# Fitting a minibinder to a DUF2141 protein

Let us begin with a tryptophan. It sat on a loop of our target, a DUF2141 domain-containing protein from Sphingomonadaceae, where it offered a binder both a broad ring to lie against and a nitrogen for hydrogen bonding. The rest of the site was mostly loops too, rich in phenylalanine and edged with positive charge.

The target sequence: MARVTLKAACRAALAAGLALAASGAHAQVLGSDAAACVGEQGPAILATVTGLKDRVGTLKLELYPPNEDDFLAGDNDLMKAGKVFRRIAVAPPASGDAVICIRVPRPGRYALFLGHDRDGKRKFNFWSDGAGFPSNHKIGRARPKLVDALIDAGPGVTRTVIRTQYLRGLGGFGFTR

The starting binder: MTFKDFMELLSFSNGGDLKENYDKVLKLFEKEIKEAGGDEEEREKLLKMKRKFKKEYKEYLEK

Here is the predicted structure of the unmutated complex.
């Protein structure tokens, strides 16, 4: 009777379901750095990306040095100079918020940018693309300010929520809702 | 949106043709003027902004 319990078959089905659900859509951490956040290994930033206009293109989470000269500077220039830069690129999930992990080289202050590349171009296109920063201040009609991107990463996993913004007309960038 | 605002956003975009993006902003002005419809106060505000935007663009090109 204990061997006919089908607990092994139910465990196998649950294990198969759990293997699928272990990466489950609601809690799945996206990107090549996901292991740093899932196991709470750090140092890493876990960004929950909300307010996506649509699911086209690529979400790009980018890490910059925490100063005006380097913020949003060219990635090749930063890397040639031995400065902090990292990019995690993922497809937007079919539904819900995107949860993206990015490693940081050490605990400390960084600038974090979320781009929603909707046109497949390498350069940010303010007509089509989304942008977001940890402050969630409305970007409006100006180049984003460093202070809106700053985040202090601890030795573990630092969590932030980024509401994505898009060009909404002559008023500039704003939220979808 | 002023011409200064446009130049700020263009700098965030890290490129793109100035004339092409300028023309797109003009089309955005035209679209919003049309959407203002019978709201005369809003329409007049947008027309004034568009005229100033075009003037500042021309001045920028002459420098």
């Amino acid at each position: 009777m204990a061997r006919v319990t089908l607990k092994a078959a139910c465990r196998a089905a649950l294990a198969a379901g759990l293997a699928l659900a272990a990466s489950g859509a609601h809690a799945q951490v996206l990107g090549s750095d996901a292991a740093a956040c899932v196991g709470e290994q750090g140092p890493a930033i876990l960004a929950t990306v909300t307010g996506l206009k649509d699911r086209v293109g690529t979400l790009k989470l980018e890490l910059y040095p925490p100063n005006e000269d380097d913020f949003l500077a060219g990635d090749n220039d930063l890397m040639k100079a031995g400065k902090v830069f990292r990019r995690i690129a993922v497809a937007p999930p079919a539904s819900g918020d995107a949860v993206i992990c990015i490693r940081v080289p050490r605990p400390g202050r960084y600038a974090l940018f979320l781009g929603h590349d909707r046109d497949g171009k390498r350069k940010f296109n303010f007509w089509s693309d989304g942008a977001g920063f940890p402050s969630n201040h409305k970007i409006g009609r100006a180049r984003p300010k460093l202070v809106d991107a700053l985040i202090d990463a601890g030795p573990g996993v630092t969590r932030t929520v980024i509401r994505t913004q898009y060009l909404r007309g002559l008023g500039g960038f704003g939220f979808t809702r | 949106m002023t011409f200064k605002d446009f130049m700020e956003l263009l700098s965030f975009s890290n490129g793109g043709d100035l004339k092409e993006n300028y023309d797109k902003v003009l089309k955005l002005f035209e679209k919003e003027i049309k959407e203002a419809g019978g709201d005369e106060e809003e329409r007049e505000k947008l027309l004034k902004m568009k005229r100033k935007f075009k003037k500042e663009y021309k001045e920028y090109l002459e420098k």

All the structures and binding effects here came from computation, with nothing measured.

The binder had 63 residues, so any higher number belongs to the target. Its first helix placed F12 in a largely hydrophobic pocket, L9 against F126, R141 and F173, and D5 in a salt bridge with R141. Its second helix met our tryptophan, W127, through N21, K24 and V25, and reached the target's L170 through L28, F29 and E32. Each trial changed the best design so far, which we will call the template.

## Trial 1: F12L, K24H, E32L

The predicted outcome of F12L, K24H and E32L was a large loss of binding. F12 had nestled among the target's L72, F113, F124, A131, R143 and P144, K24 had rested on W127, and E32 had hydrogen-bonded to the L170 backbone. The variant could not be placed reliably. Leucine may have underfilled the pocket at position 12, and its side chain could form no hydrogen bond at 32.

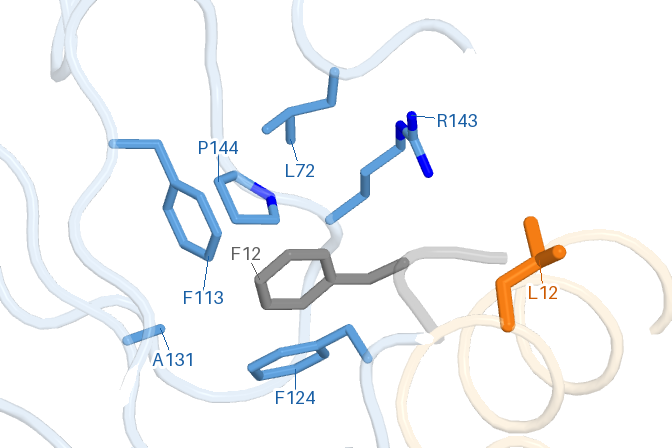
F12L is overlaid on the template's pose, with the old side chain gray, the new one orange, and target residues including F113, F124 and P144 blue. Each close-up shows one of several predicted models, with close polar atoms joined by dashes; some don't hold up in repeat predictions, and the text doesn't count them.

## Trial 2: F12R, F29Y, E32K

Under F12R, F29Y and E32K, the modelled interface became far weaker. No dependable binding position emerged. Arginine brought a charge to the hydrophobic pocket, where burial would probably be costly, while the other changes altered binder residues that had leaned on the target's L170.

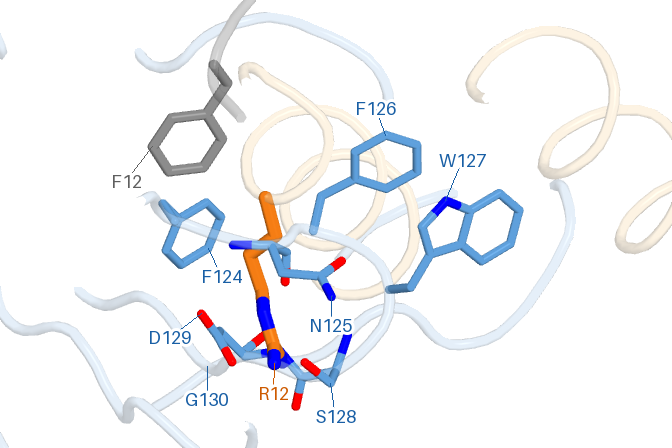
F12R is overlaid on the template's pose beside target residues F124 through G130.

## Trial 3: D5L, E8K, L10Y

Carrying D5L, E8K and L10Y, the binder was predicted to attach much less firmly. In helix 1, D5 had paired with the target's R141, E8 had lain against A142, and L10 had only grazed F126. There was no trustworthy complex to inspect, but removing two acids and adding a lysine plausibly suited this arginine-bearing loop poorly.

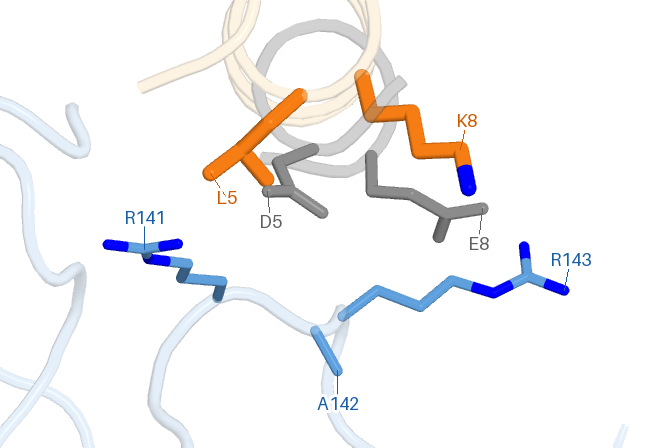
D5L and E8K appear with target residues R141, A142 and R143.

## Trial 4: L9V, K24S

Next came L9V and K24S: computed to be far looser than the template. L9 had reached the target's F126, R141 and F173, and K24 had lain along W127. Both replacements were shorter and may have fallen short of those surfaces, although the variant's placement was too uncertain to tell.

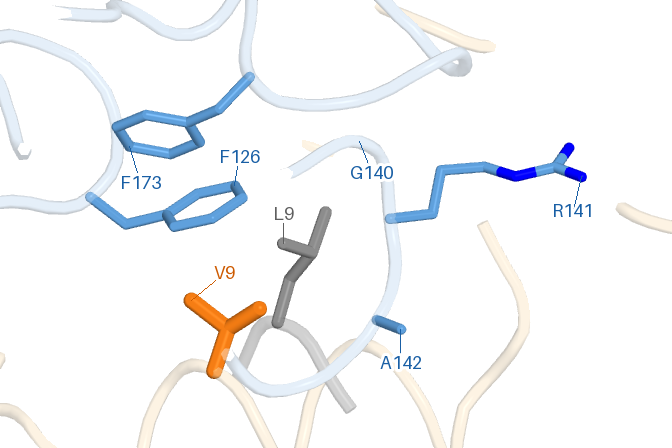
L9V appears with target residues including F126, R141 and F173.

## Trial 5: S11W, N21V, E32L

With S11W, N21V and E32L made, binding was expected to be badly compromised. The original residues had all formed hydrogen bonds: S11 through its backbone to R143, N21 to W127, and E32 to the L170 backbone. No convincing arrangement was found. Valine and leucine lacked the polar groups for those bonds, and tryptophan may have crowded position 11.

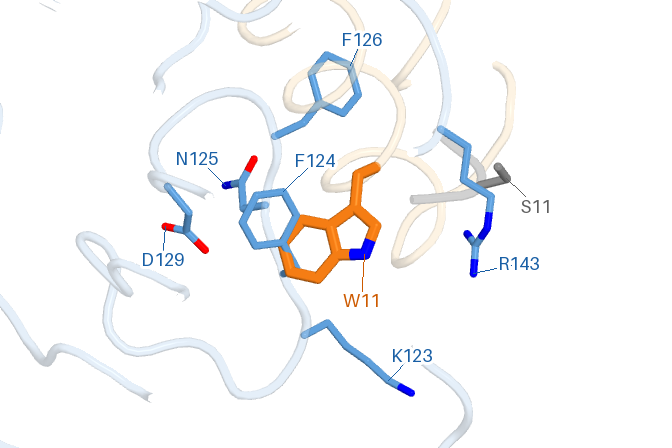
S11W is overlaid on the template's pose near target residues including K123, F124 and R143.

## Trial 6: F12W, G16L

The predicted outcome of F12W and G16L was a gain in binding. W12 kept most of phenylalanine's neighbours, gave up R143, and reached the target's I139 and F173, suggesting that the larger ring filled the pocket more fully. In the binder's loop, where glycine had made no lasting contact, L16 settled against N125 and F126. The binder's F6 also met F126. Either change could have supplied the gain, and both entered the template.

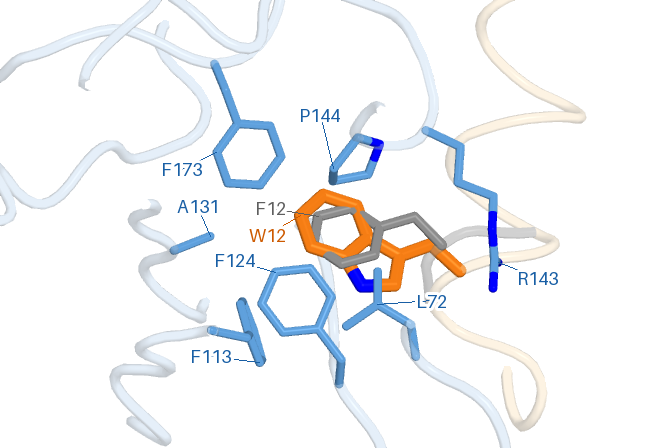
F12W appears among target residues including L72, F113, F124 and F173.

## Trial 7: L10M, K24A

Under L10M and K24A, the modelled interface became much weaker. M10 pressed against the target's F126, which leucine had only brushed, and A24 still touched W127, so the contacts did not explain the loss. Perhaps alanine covered less of the ring than lysine's long chain had.

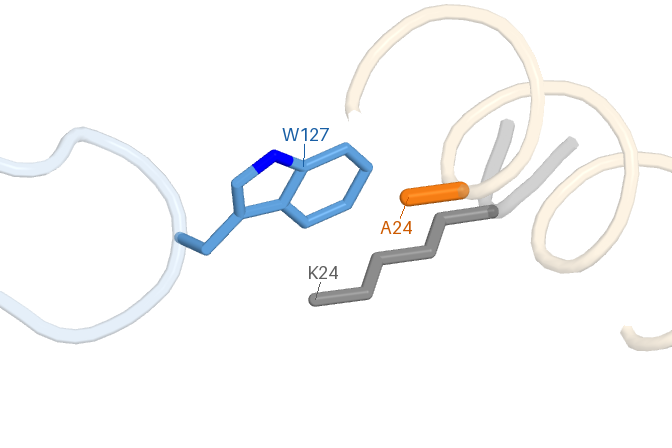
K24A appears beside the target's W127.

## Trial 8: L9K, G15Q, L16M

Carrying L9K, G15Q and L16M, the binder was predicted to hold far less firmly. K9 retained leucine's partners and added hydrogen bonds to the backbone of G140, R141 and A142. Q15 merely skimmed F124 and N125, however, and M16 let go of N125 and F126. The binder's S13 also lost its bonds to the F124 and F126 backbone, and W12 lost I139. The new bonds apparently could not repay a loosened loop and a charge placed among aromatic rings.

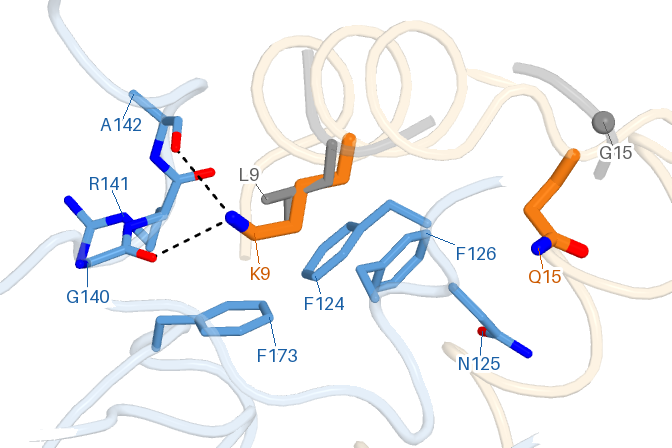
L9K and G15Q appear with target residues including F124, F126, R141 and F173.

## Trial 9: W12V, S13R, V25E

Then came W12V, S13R and V25E: computed to be much looser than the template. The model gave no reliable placement. Any of the three could have been responsible, since valine removed the pocket's large ring, arginine replaced a small serine bonded to the target's backbone, and glutamate put a charge where V25 had touched W127.

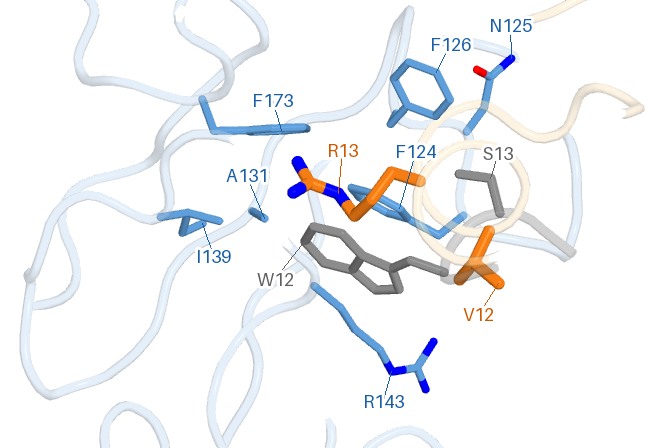
W12V and S13R are overlaid on the template's pose near target residues including F124, F126 and I139.

## Trial 10: E8Q, W12L

Once E8Q and W12L were made, binding was expected to be severely compromised. Q8 traded glutamate's contact with A142 for a hydrogen bond to the R143 backbone. L12 reached only R143 and P144, leaving most of the pocket unattended, which seemed the likelier cause. The binder's N14 picked up K123, but L9 lost R141 and S11 lost its backbone bond to R143.

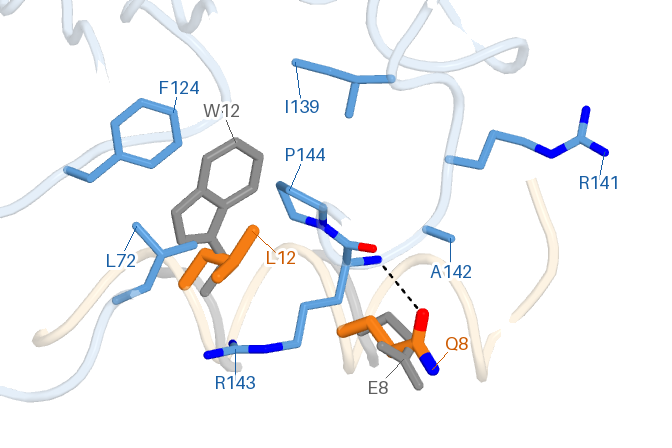
W12L and E8Q appear with target residues including L72, F124, R143 and P144.

## Trial 11: E8Q, N14P, V25I

The predicted outcome of E8Q, N14P and V25I was a gain in binding. Q8 stayed against A142 while bonding to the R143 backbone. I25 met W127 with a slightly larger hydrophobic side chain, and the binder's L28 joined it there. P14, like the asparagine before it, hardly reached K123, though proline may have stiffened the binder's loop.

All three changes entered the template, their shares unresolved. Finding E8Q here also strengthened the case against W12L in trial 10.

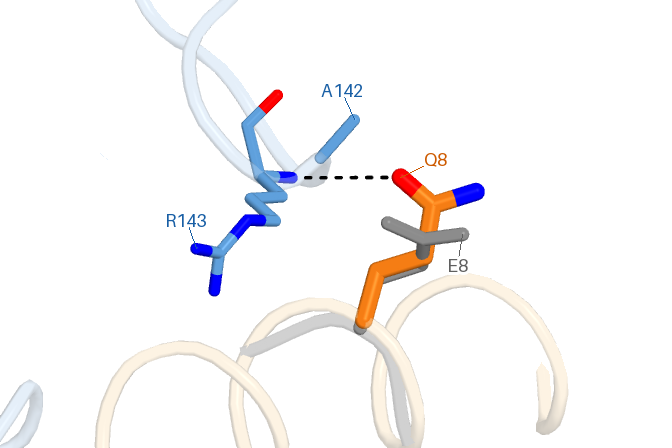
E8Q appears beside target residues A142 and R143.

## Trial 12: L9F, L10A, F29T

Under L9F, L10A and F29T, the modelled interface became far weaker. F9 kept only F126 of leucine's partners, A10 made no lasting contact, and T29 stayed on L170 and bonded to its backbone. The binder shifted, gaining contacts along helix 2 but losing the D5 salt bridge to R141 and the F6 contact with F126. A rigid ring at position 9 may have helped unseat helix 1.

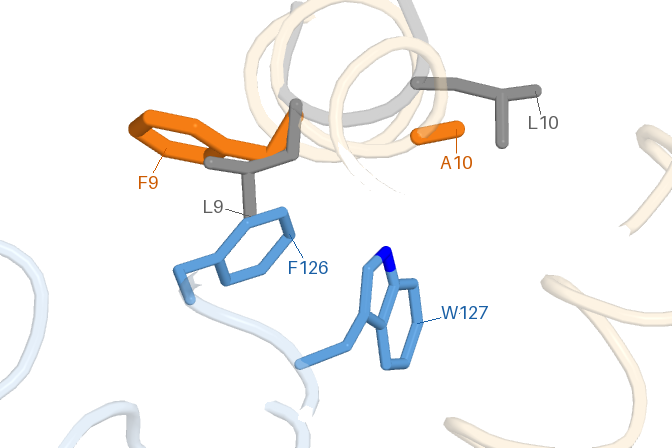
L9F and L10A appear near the target's F126 and W127, with the old binder overlaid on the new pose.

## Trial 13: L10I, K24M

Carrying L10I and K24M, the binder was predicted to attach much less firmly. I10 came against F126, and M24 remained on W127. The binder's S13 and I25 gained packing on F126 and L170 respectively, but F6 left F126, Q8 left A142, and L9 left F173. Isoleucine may have disturbed the seating of helix 1, or lysine's charge may have mattered beside the tryptophan ring.

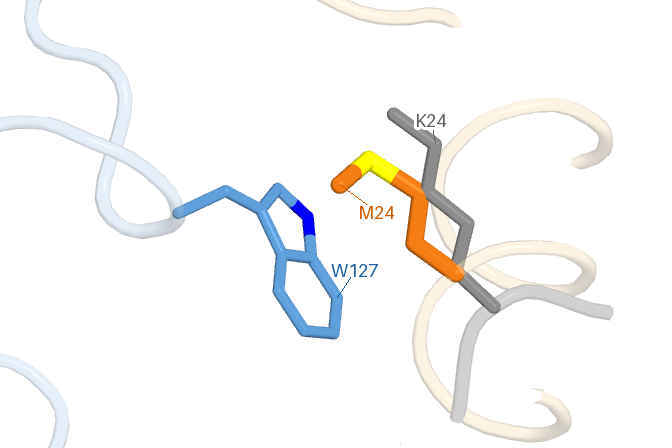
K24M appears beside the target's W127.

## Trial 14: K24L, E32F

We turn to K24L and E32F: computed to be far looser than the template. L24 still touched W127, and F32 lay against G169 and L170, but glutamate's hydrogen bond to the L170 backbone was gone. Hydrophobic contact seemed a poor substitute for one or both charged residues.

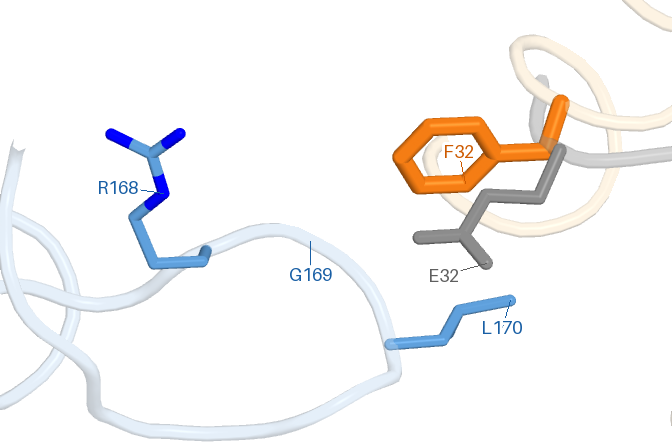
E32F appears with target residues R168, G169 and L170.

## Trial 15: M1I, D5W, L9W

With M1I, D5W and L9W made, binding was expected to be heavily compromised. M1 had rested on the target's L170, joined to it by a backbone hydrogen bond, while D5 and L9 had both met R141. The variant's position was uncertain. D5W ruled out the salt bridge, and two tryptophans on neighbouring helical turns may have been too bulky.

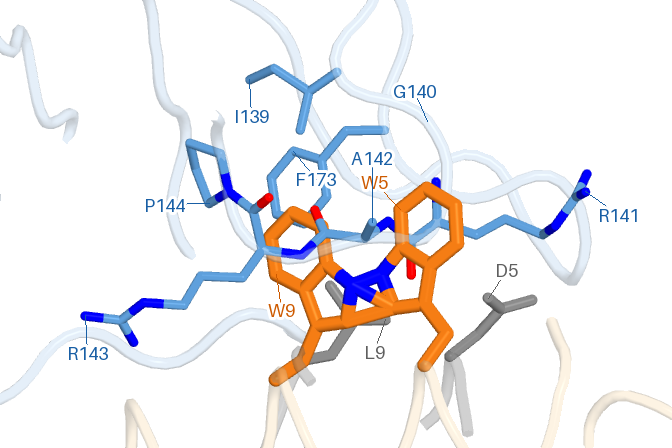
L9W and D5W are overlaid on the template's pose near target residues including I139, R141 and F173.

## Trial 16: N21S, E42K

The predicted outcome of N21S and E42K was no real change in binding. S21 preserved the hydrogen bond to W127 and also lay against the ring. The binder's L16 gained W127 as L28 lost it, and M1 reached R141. Position 42, in helix 3, had no lasting target contact before or after. The template stayed as it was.

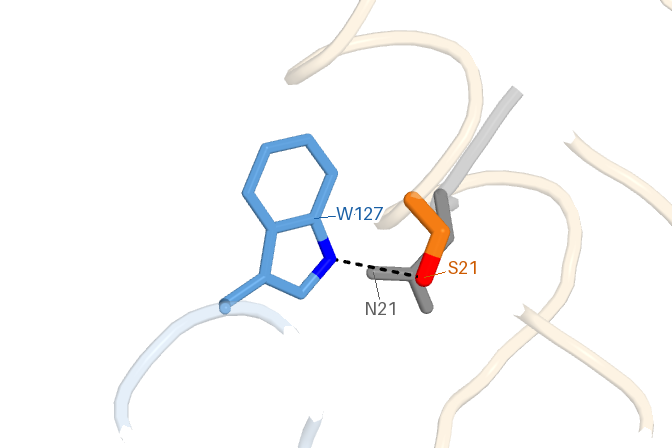
N21S appears beside the target's W127.

## Trial 17: N21S, E44K

Under N21S and E44K, the modelled interface became neither appreciably stronger nor weaker. S21 again bonded to W127 and rested on it, joined by L16, while neither residue at position 44 in helix 3 engaged the target steadily. Serine seemed an adequate stand-in for asparagine, but neither change was carried forward.

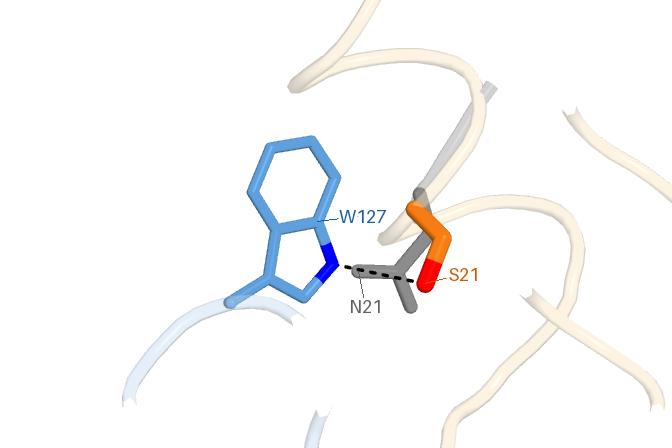
N21S is shown with target residue W127.

## What this target wants from a binder

The best design came from trial 11. It carried E8Q, F12W, N14P, G16L and V25I, and was predicted to bind far better than the start, with a confidently modelled interface.

Its sequence: MTFKDFMQLLSWSPGLDLKENYDKILKLFEKEIKEAGGDEEEREKLLKMKRKFKKEYKEYLEK

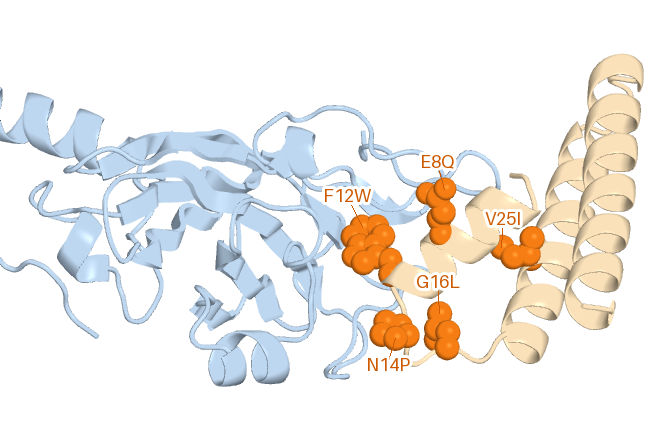
The whole final complex shows the target in pale blue and the binder in pale orange, with side chains that differ from the start as orange spheres.

Because changes always came in groups, our lessons about single positions remain inferences. The predictions favored a large aromatic residue at binder position 12, where tryptophan finally touched L72, F113, F124, A131, F133, I139, P144 and F173. Along the target's arginine loop, they favored an acid at 5, a hydrogen-bonding glutamine at 8, leucine at 9 and a small serine at 11. In the binder's loop, they favored serine at 13 to bond with the target's backbone and leucine at 16 to cover N125 and F126, with proline accommodated at 14.

Around the target's W127, the favored set was a hydrogen-bonding asparagine or serine at 21, lysine at 24, and aliphatic residues at 25 and 28. At L170, it was hydrophobic contact from M1, L28 and F29, with E32 bonding to the backbone.

The predictions argued against smaller or charged residues at 12, against shrinking, enlarging or charging L9, and against trading D5 or E32 for hydrophobic bulk. They also favored leaving L10 and K24 alone, since every variant that replaced either fared far worse, even when the new side chain still touched the target.